The target is FliS, a flagellar secretion chaperone from Nitrospirota: MLTSYTRQYQQTQIMTSSGVQIVVLLYDAAIQSIELARRGIETNNLQDKGRFLGRAISIVGELNSVLDFERGGEIARSLRRLYEYMLTELVAANARHNTRHLDGPLRCLTTLRDGWREVAAQQQTPVAAGR

The starting binder is a nanobody of 112 residues: EVQLVESGGGLVQAGGSLRLSCVASGITIKDELVAWYRQPPGNERDWVATIVNRVKVYADSVKGRFTVSRDNAKNTLYLQMNSLEPEDTATYYCWDNDNGIWGQGTLVTVSS

Structure prediction before any mutation:
Amino acid sequence: MLTSYTRQYQQTQIMTSSGVQIVVLLYDAAIQSIELARRGIETNNLQDKGRFLGRAISIVGELNSVLDFERGGEIARSLRRLYEYMLTELVAANARHNTRHLDGPLRCLTTLRDGWREVAAQQQTPVAAGR
Amino acid sequence: EVQLVESGGGLVQAGGSLRLSCVASGITIKDELVAWYRQPPGNERDWVATIVNRVKVYADSVKGRFTVSRDNAKNTLYLQMNSLEPEDTATYYCWDNDNGIWGQGTLVTVSS
């Protein structure tokens, strides 16, 4: 179900293959930031915790802010709810100093990224029409 | 040294508004995760709102009524509180995550 969200959203957005690849890179960066924040919490490194949670929150916030509700309809609203869930959990991880709040966002991002990677892979076979 | 100083608290009637300020000195809060917390009388400190870069996140109890913002030129964090309720009565604290620093707090009392 969750993996089909990216395919459905792409069908409404008409994104270029470079645009999809940028989205994959943003997901990878958010996932990496969450894993680094986990280490910051586990080692009681407040600077690393804040740095990497801030980065993850910023990336998810940007993904949320560029959703196209007019073209995306119900699927865009579903993605918005998912991103808002992730933002709330990432803030809770910081506020409660507790890595438990990172598990949900990490699973969601990983699943969505895999869906975006499938979309990107399907766009990697261009039509032989010239340049 | 490094300080966070809150101001703007006071007595207000239910339905009213207040704007809290948190001035940072000794650090720059521009790129940091900063937040507002509150401690109701006799209770533990509760999270209210967080800002990092342009992203703002709110506790469910204040969503739609409170707005967090930051003025980087003044190195100041703000909390605009509208439609205040007696349950909002608390000492409000500014928090800077990277330095682990709290302000001294500013008391908000909302009368019915």
């Amino acid at each position: 179900m969750l993996t089909s969200y990216t395919r459905q959203y792409q069908q409404t957005q008409i994104m270029t293959s470079s645009g999809v690849q940028i989205v994959v890179l943003l997901y990878d960066a958010a996932i990496q930031s969450i894993e680094l924040a986990r280490r910051g919490i586990e080692t009681n490194n407040l600077q690393d915790k804040g740095r990497f949670l801030g980065r993850a929150i910023s990336i998810v916030g940007e993904l949320n802010s560029v959703l196209d509700f007019e073209r995306g309809g119900e699927i865009a609203r579903s993605l918005r709810r998912l991103y808002e869930y992730m933002l709330t959990e990432l803030v809770a991880a910081n506020a409660r100093h507790n890595t438990r709040h990172l598990d949900g966002p990490l699973r969601c991002l990983t699943t969505l990224r895999d869906g975006w990677r499938e979309v990107a892979a399907q766009q990697q076979t261009p039509v032989a029409a010239g340049r | 040294e490094v300080q966070l100083v809150e101001s703007g608290g006071g007595l207000v009637q239910a339905g009213g508004s207040l704007r809290l300020s948190c001035v940072a000195s000794g650090i720059t809060i521009k790129d940091e995760l900063v937040a507002w917390y509150r401690q109701p009388p006799g209770n533990e400190r509760d999270w209210v709102a967080t800002i990092v870069n342009r992203v703002k996140v709110y506790a469910d109890s204040v969503k739609g009524r409170f707005t967090v913002s930051r003025d980087n030129a003044k190195n100041t964090l703000y909390l605009q509180m509208n439609s205040l309720e007696p349950e909002d009565t608390a000492t409000y604290y500014c928090w800077d995550n990277d330095n682990g620093i709290w302000g001294q707090g500013t008391l908000v009392t909302v009368s019915s």

The site lies on the target's helices, where small residues such as Gly54 and Gly61 sit among the hydrophobic Ile57, Leu87 and Val91 and the polar Ser58 and Asn94. The binder meets it with its three CDR loops and part of its framework. Residues are numbered sequentially along each chain, not by an antibody scheme. Every structure and binding change here is a computational prediction, not an observation.

## Step 1: Leu33→Trp

Suppose someone claims that Leu33→Trp, in CDR1, impairs recognition of the target. Is that true? No, predicted recognition improves greatly.

Leucine packs only against the target's Asn94. Tryptophan keeps that contact and also reaches Leu53, Gly54 and Ile57, while the binder's Asn97 gains a hydrogen bond to Asn94. Glycine has no side chain, so it probably leaves room for a broad ring to lie against the helix. This becomes the best design so far.

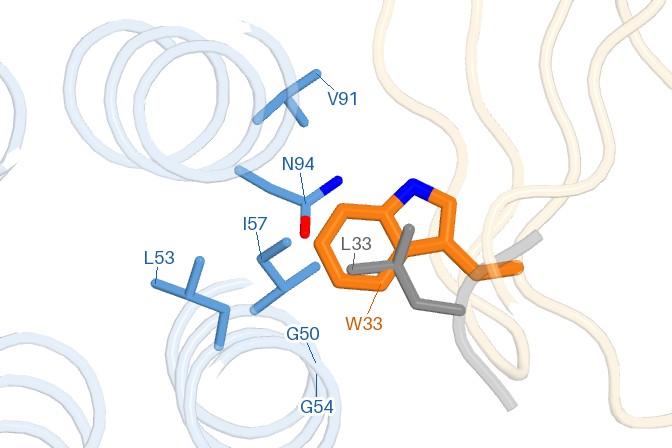
Leu33→Trp near the target's Leu53, Gly54, Ile57 and Asn94, with the old side chain gray, the new one orange and target residues blue. Each close-up shows one of several predicted models, with close polar atoms joined by dashes; the text counts only contacts that most of the models share.

## Step 2: Trp33→Tyr

Would Trp33→Tyr make the binder hold the target any differently from the best design so far? No, predicted binding is essentially the same.

Tyrosine still covers the target's Gly54 and Ile57, gives up Leu53 and forms a hydrogen bond with Asn94. The pose shifts, trading several contacts: the binder's Trp47, for example, moves from the target's Val91 to Ala95. Another aromatic ring apparently does a comparable job, but with no gain, Trp33 stays.

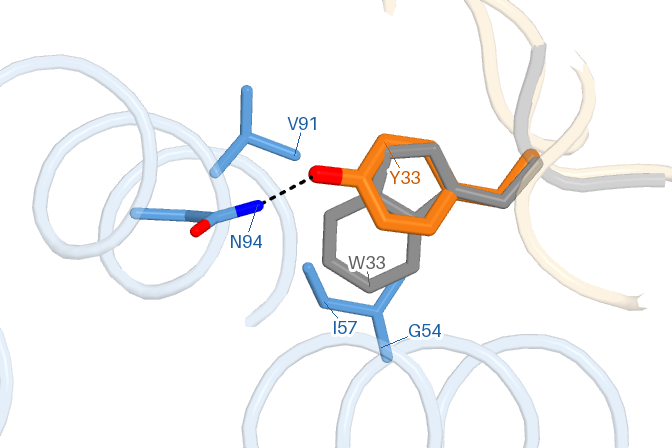
Trp33→Tyr near the target's Gly54, Ile57, Val91 and Asn94, with the old binder laid onto the new pose.

## Step 3: Glu32→Asp

What would you expect Glu32→Asp, in CDR1, to do for target engagement? The prediction is stronger engagement.

The mutation keeps the negative charge and shortens the side chain by one carbon. Neither residue makes steady contact with the target, so the contacts do not explain the gain. An effect on the loop next to Trp33 is possible, but that is conjecture. Asp32 is carried forward.

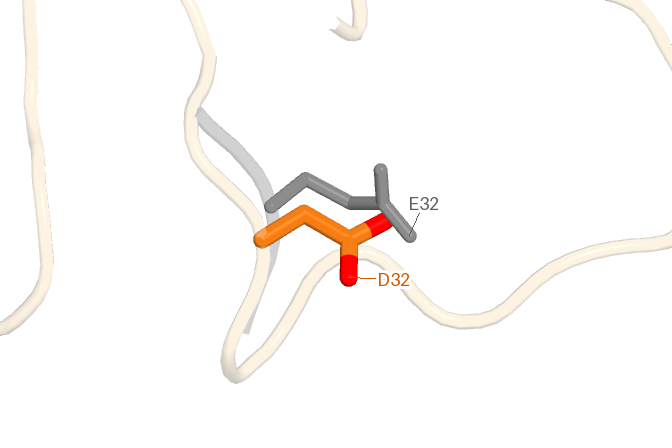
Glu32→Asp, with no target residue close enough to be drawn.

## Step 4: Thr50→Val

Can you tell whether Thr50→Val, in CDR2, damages the interface? It likely benefits binding, according to the model.

Both residues pack against the target's Val91. Valine has nearly the shape of threonine, with a methyl replacing the hydroxyl, which plausibly suits this hydrophobic neighbor better. The binder's framework gains contacts too: Tyr37 with the target's Ala95, Trp47 with Thr88, and Asp46 with Arg96 through a salt bridge. Val50 joins Asp32 and Trp33 in the best design so far.

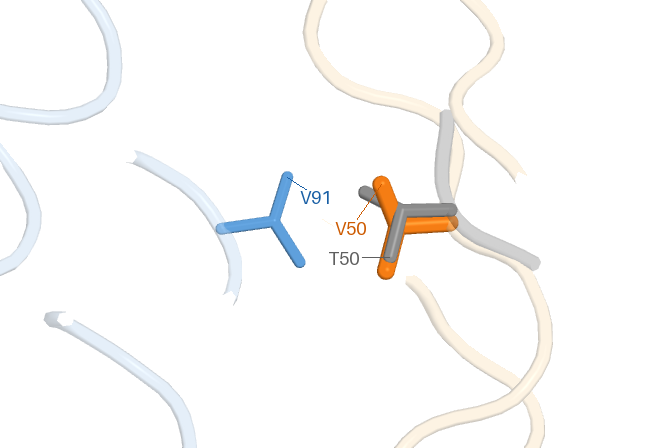
Thr50→Val beside the target's Val91.

## Step 5: Trp33→Leu

Is it true that Trp33→Leu, restoring the original residue, would impair recognition? Yes, predicted recognition falls sharply.

In the best design so far, tryptophan spans the target's Gly50, Leu53, Gly54, Ile57 and Asn94. Leucine only grazes Gly54 and Ile57. The binder's Val52 loses its packing on both of these, and Val55 loses Ile57, although Asn97 gains a hydrogen bond to the backbone of the target's Gly50. The ring seems to help seat CDR2 as well as making its own contacts, and it stays.

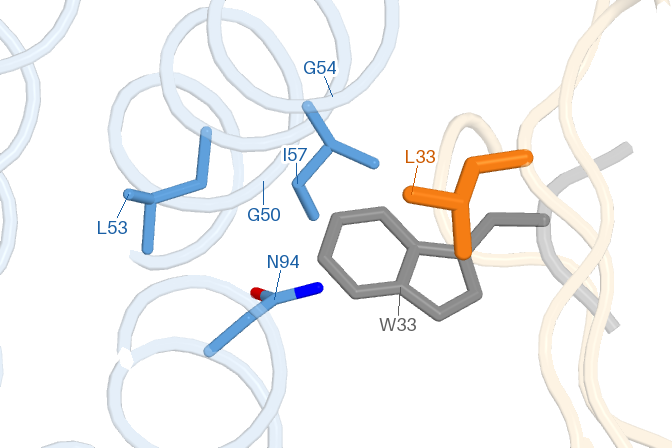
Trp33→Leu near the target's Gly50, Leu53, Gly54, Ile57 and Asn94.

## Step 6: Val57→Phe

Would Val57→Phe, in CDR2, change how well the binder holds on? Yes, it is predicted to bind much more weakly.

Valine nestles against the target's Leu87, Thr88 and Val91. With phenylalanine, the model cannot place the binder reliably, so there are no new contacts to interpret. A reasonable inference is that this spot has no room for a ring, however hydrophobic. Val57 is kept.

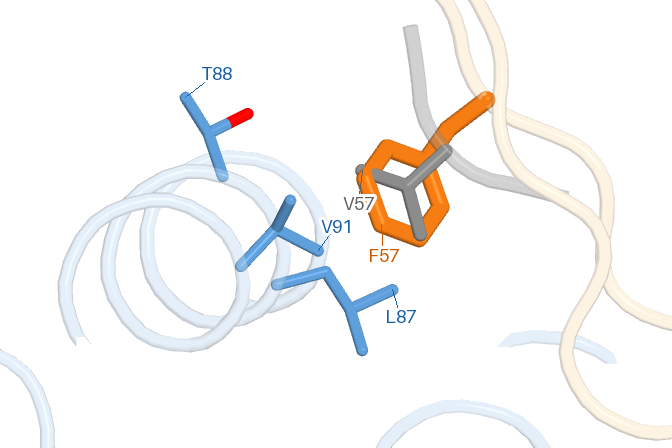
Val57→Phe near the target's Leu87, Thr88 and Val91.

## Step 7: Trp33→Lys

How should Trp33→Lys affect engagement of the target? Predicted engagement is far weaker.

Tryptophan's packing, from the target's Gly50 across to Asn94, gives way to a complex whose arrangement is uncertain. Lysine is long, but it has no flat face and brings a charge to a largely nonpolar patch. Taken with leucine and tyrosine, it suggests that this position needs a broad aromatic surface. Trp33 remains.

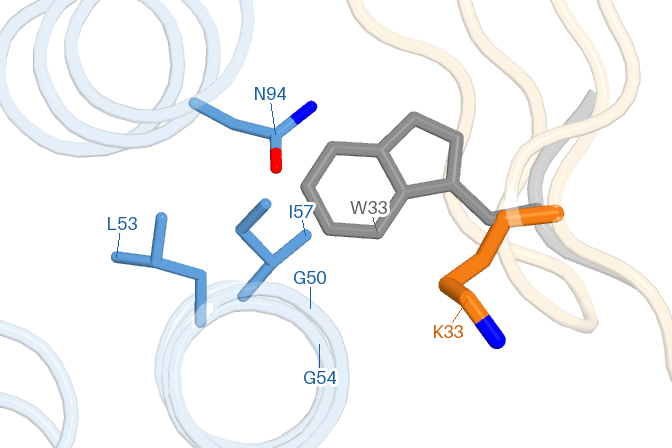
Trp33→Lys near the target's Gly50, Leu53, Gly54, Ile57 and Asn94, with the variant laid onto the earlier design's pose.

## Step 8: Asn97→Leu

Does Asn97→Leu, in CDR3, harm the interface? Yes, binding is expected to suffer badly.

Asparagine forms a hydrogen bond with the target's Asn94. Leucine is similar in size but has no polar group to make that bond, and it rests against the target's Gly50 instead. That packing is apparently a poor exchange for a matched polar partner, so Asn97 is retained.

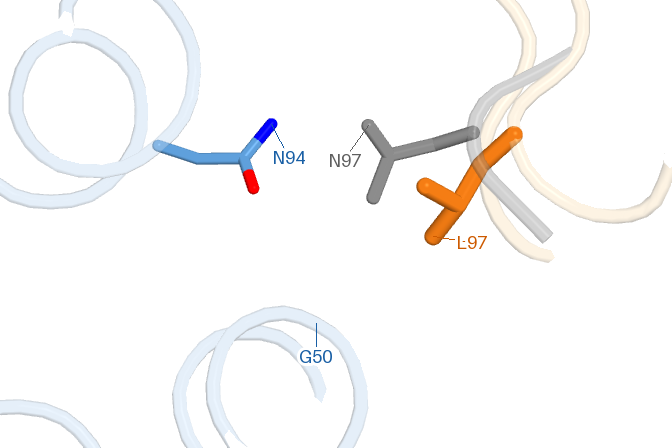
Asn97→Leu near the target's Gly50 and Asn94.

## Step 9: Tyr58→Thr

True or false: would Tyr58→Thr, in CDR2, impair recognition? False, as predicted recognition stays steady.

Tyrosine only brushes the target's Thr88, and threonine does the same. Losing a ring probably costs little when that ring covers so little of the target. The best design so far keeps Tyr58.

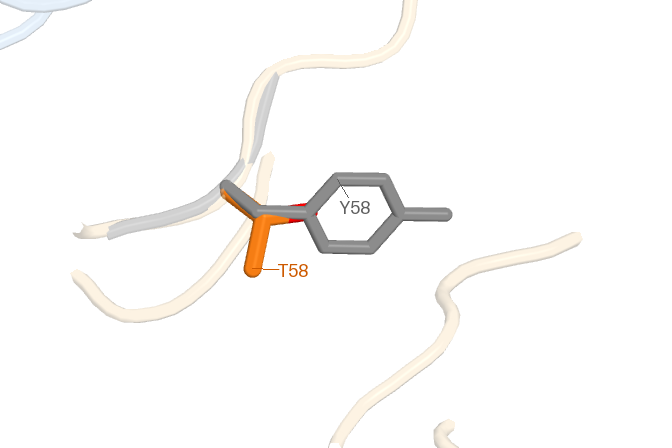
Tyr58→Thr, with no target residue near enough to be drawn.

## Step 10: Asn53→Asp

Would Asn53→Asp, in CDR2, leave the binder gripping the target any differently? No, computed binding hardly changes.

Asparagine makes a hydrogen bond with the target's Ser58, and so does aspartate. The two have similar shapes, and a serine hydroxyl can donate to either. The added negative charge brings no evident benefit, and Asn53 stays.

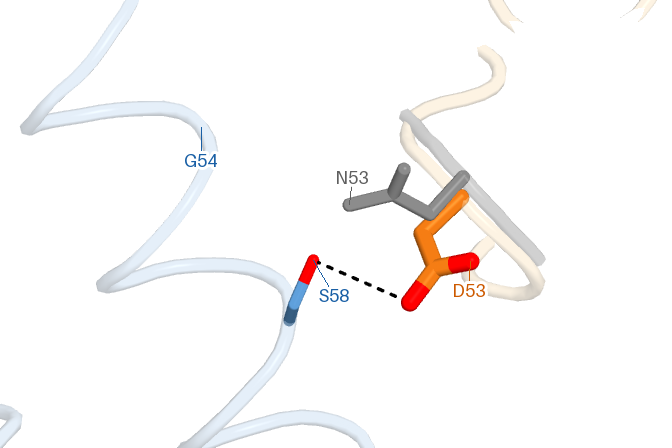
Asn53→Asp near the target's Gly54 and Ser58.

## Step 11: Asn53→Arg

What consequence do you foresee from Asn53→Arg? The model points to no real change in engagement.

The long, positively charged arginine makes only glancing contact with the target's Ser58, and the hydrogen bond disappears. This suggests that the bond contributes little, unlike the one made by the binder's Asn97. The mutation is not carried forward.

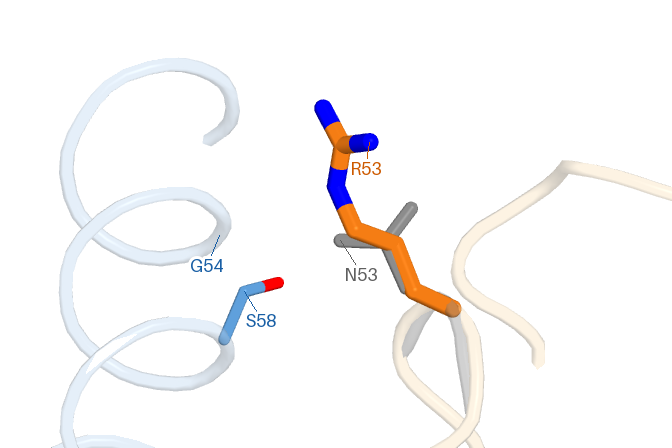
Asn53→Arg near the target's Gly54 and Ser58.

## Step 12: Val55→Leu

Could you say whether Val55→Leu, in CDR2, damages the interface? It does, with a large predicted loss of binding.

Valine packs against the target's Ile57, Gly61 and Leu87. Leucine keeps the latter two but loses Ile57, and the binder's Val52 comes away from the target's Gly54. Leucine branches one carbon farther from the backbone than valine, which may put its bulk in the wrong place. Val55 is kept.

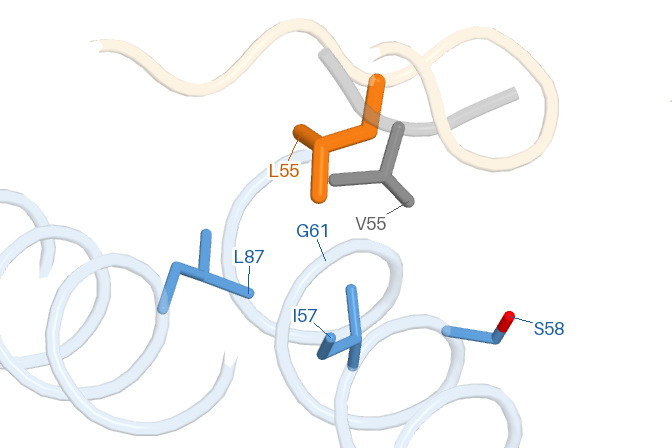
Val55→Leu near the target's Ile57, Ser58, Gly61 and Leu87.

## Step 13: Val55→Ile

Is it fair to say that Val55→Ile would impair recognition? No, recognition is predicted to hold steady.

Isoleucine preserves the packing on the target's Ile57 and Gly61, though it lets go of Leu87. It has the same atoms as leucine but branches at the beta carbon, right beside the backbone, as valine does. Shape therefore seems to matter more than size here. With nothing gained, Val55 remains.

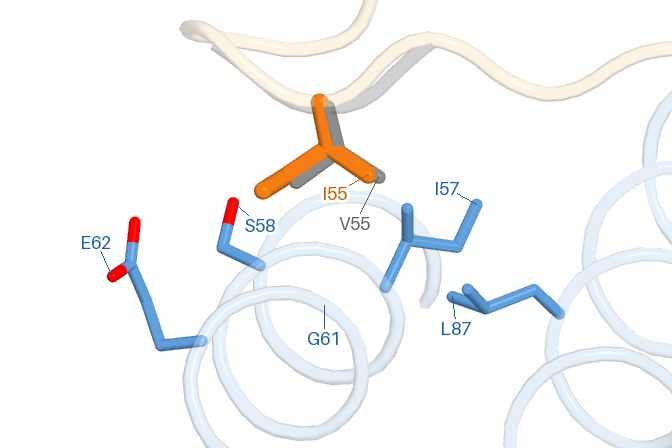
Val55→Ile near the target's Ile57, Ser58, Gly61, Glu62 and Leu87.

## Step 14: Asn53→Gln

Would Asn53→Gln bind any differently from the best design so far? No, the prediction is about the same.

Glutamine is one carbon longer and keeps the hydrogen bond to the target's Ser58. The binder's Arg54 also forms a salt bridge with the target's Glu62, to no net advantage. Position 53 appears to accept polar side chains of varied length and charge, and Asn53 is left in place.

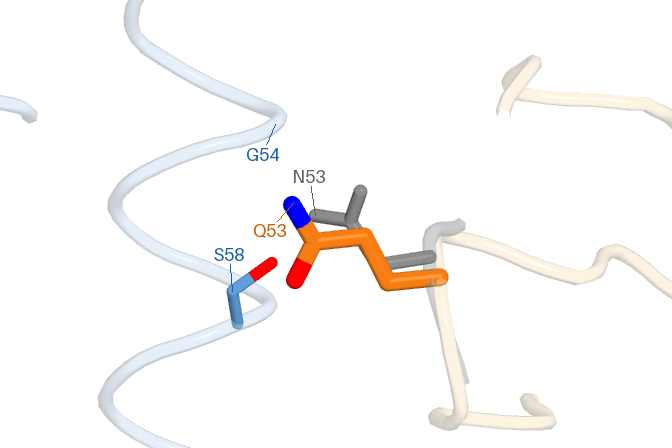
Asn53→Gln near the target's Gly54 and Ser58.

## Step 15: Val55→Pro

What does Val55→Pro mean for target engagement? Engagement is predicted to weaken.

Of valine's three target partners, proline keeps only Gly61, losing Ile57 and Leu87. The binder's Trp33 loses the target's Gly50, and Asn53 loses its bond to Ser58, although Arg54 gains the salt bridge with Glu62. Proline's constrained backbone may distort the loop. Both harmful mutations here lose the target's Ile57, but the contacts do not explain why leucine costs more. Val55 stays.

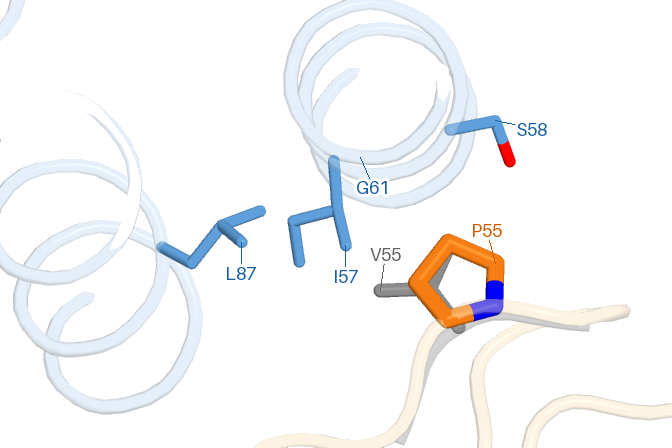
Val55→Pro near the target's Ile57, Ser58, Gly61 and Leu87.

## The resulting design

The best design overall carries Glu32→Asp + Leu33→Trp + Thr50→Val. It is predicted to bind far better than the starting nanobody, and its interface is modelled with confidence.

Its sequence is: EVQLVESGGGLVQAGGSLRLSCVASGITIKDDWVAWYRQPPGNERDWVAVIVNRVKVYADSVKGRFTVSRDNAKNTLYLQMNSLEPEDTATYYCWDNDNGIWGQGTLVTVSS

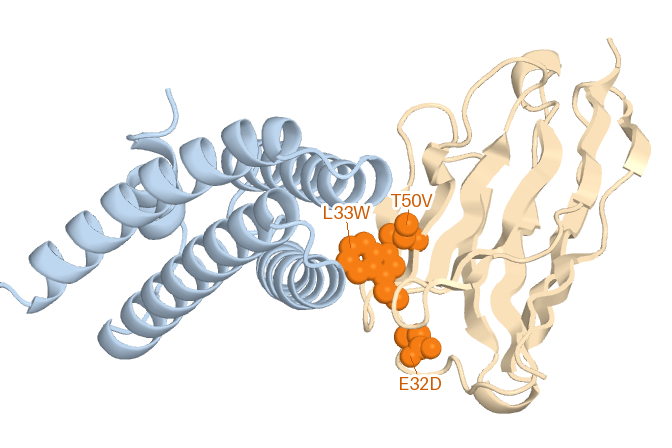
The whole final complex, with the target pale blue, the binder pale orange and the side chains that differ from the start as orange spheres.

## What this target wants

Above all, the predictions favor a broad aromatic ring at binder position 33, lying over the target's Gly54 and Ile57. Tryptophan and tyrosine serve about equally, while leucine and lysine fare far worse.

In CDR2 they favor compact, beta-branched hydrophobic residues: valine at 50 against the target's Val91, valine or isoleucine at 55 against Ile57 and Gly61, and valine at 57 against Leu87, Thr88 and Val91. In CDR3 they favor keeping Asn97 as a hydrogen-bonding partner for the target's Asn94. The binder's Val52 and framework residues Tyr37, Asp46 and Trp47 complete the modelled interface, though none was varied.

Aspartate is preferred to glutamate at binder position 32, for no visible reason, while positions 53 and 58 tolerate the polar replacements tried. The predictions argue against losing the ring at 33, and against leucine or proline at 55, phenylalanine at 57 and leucine at 97.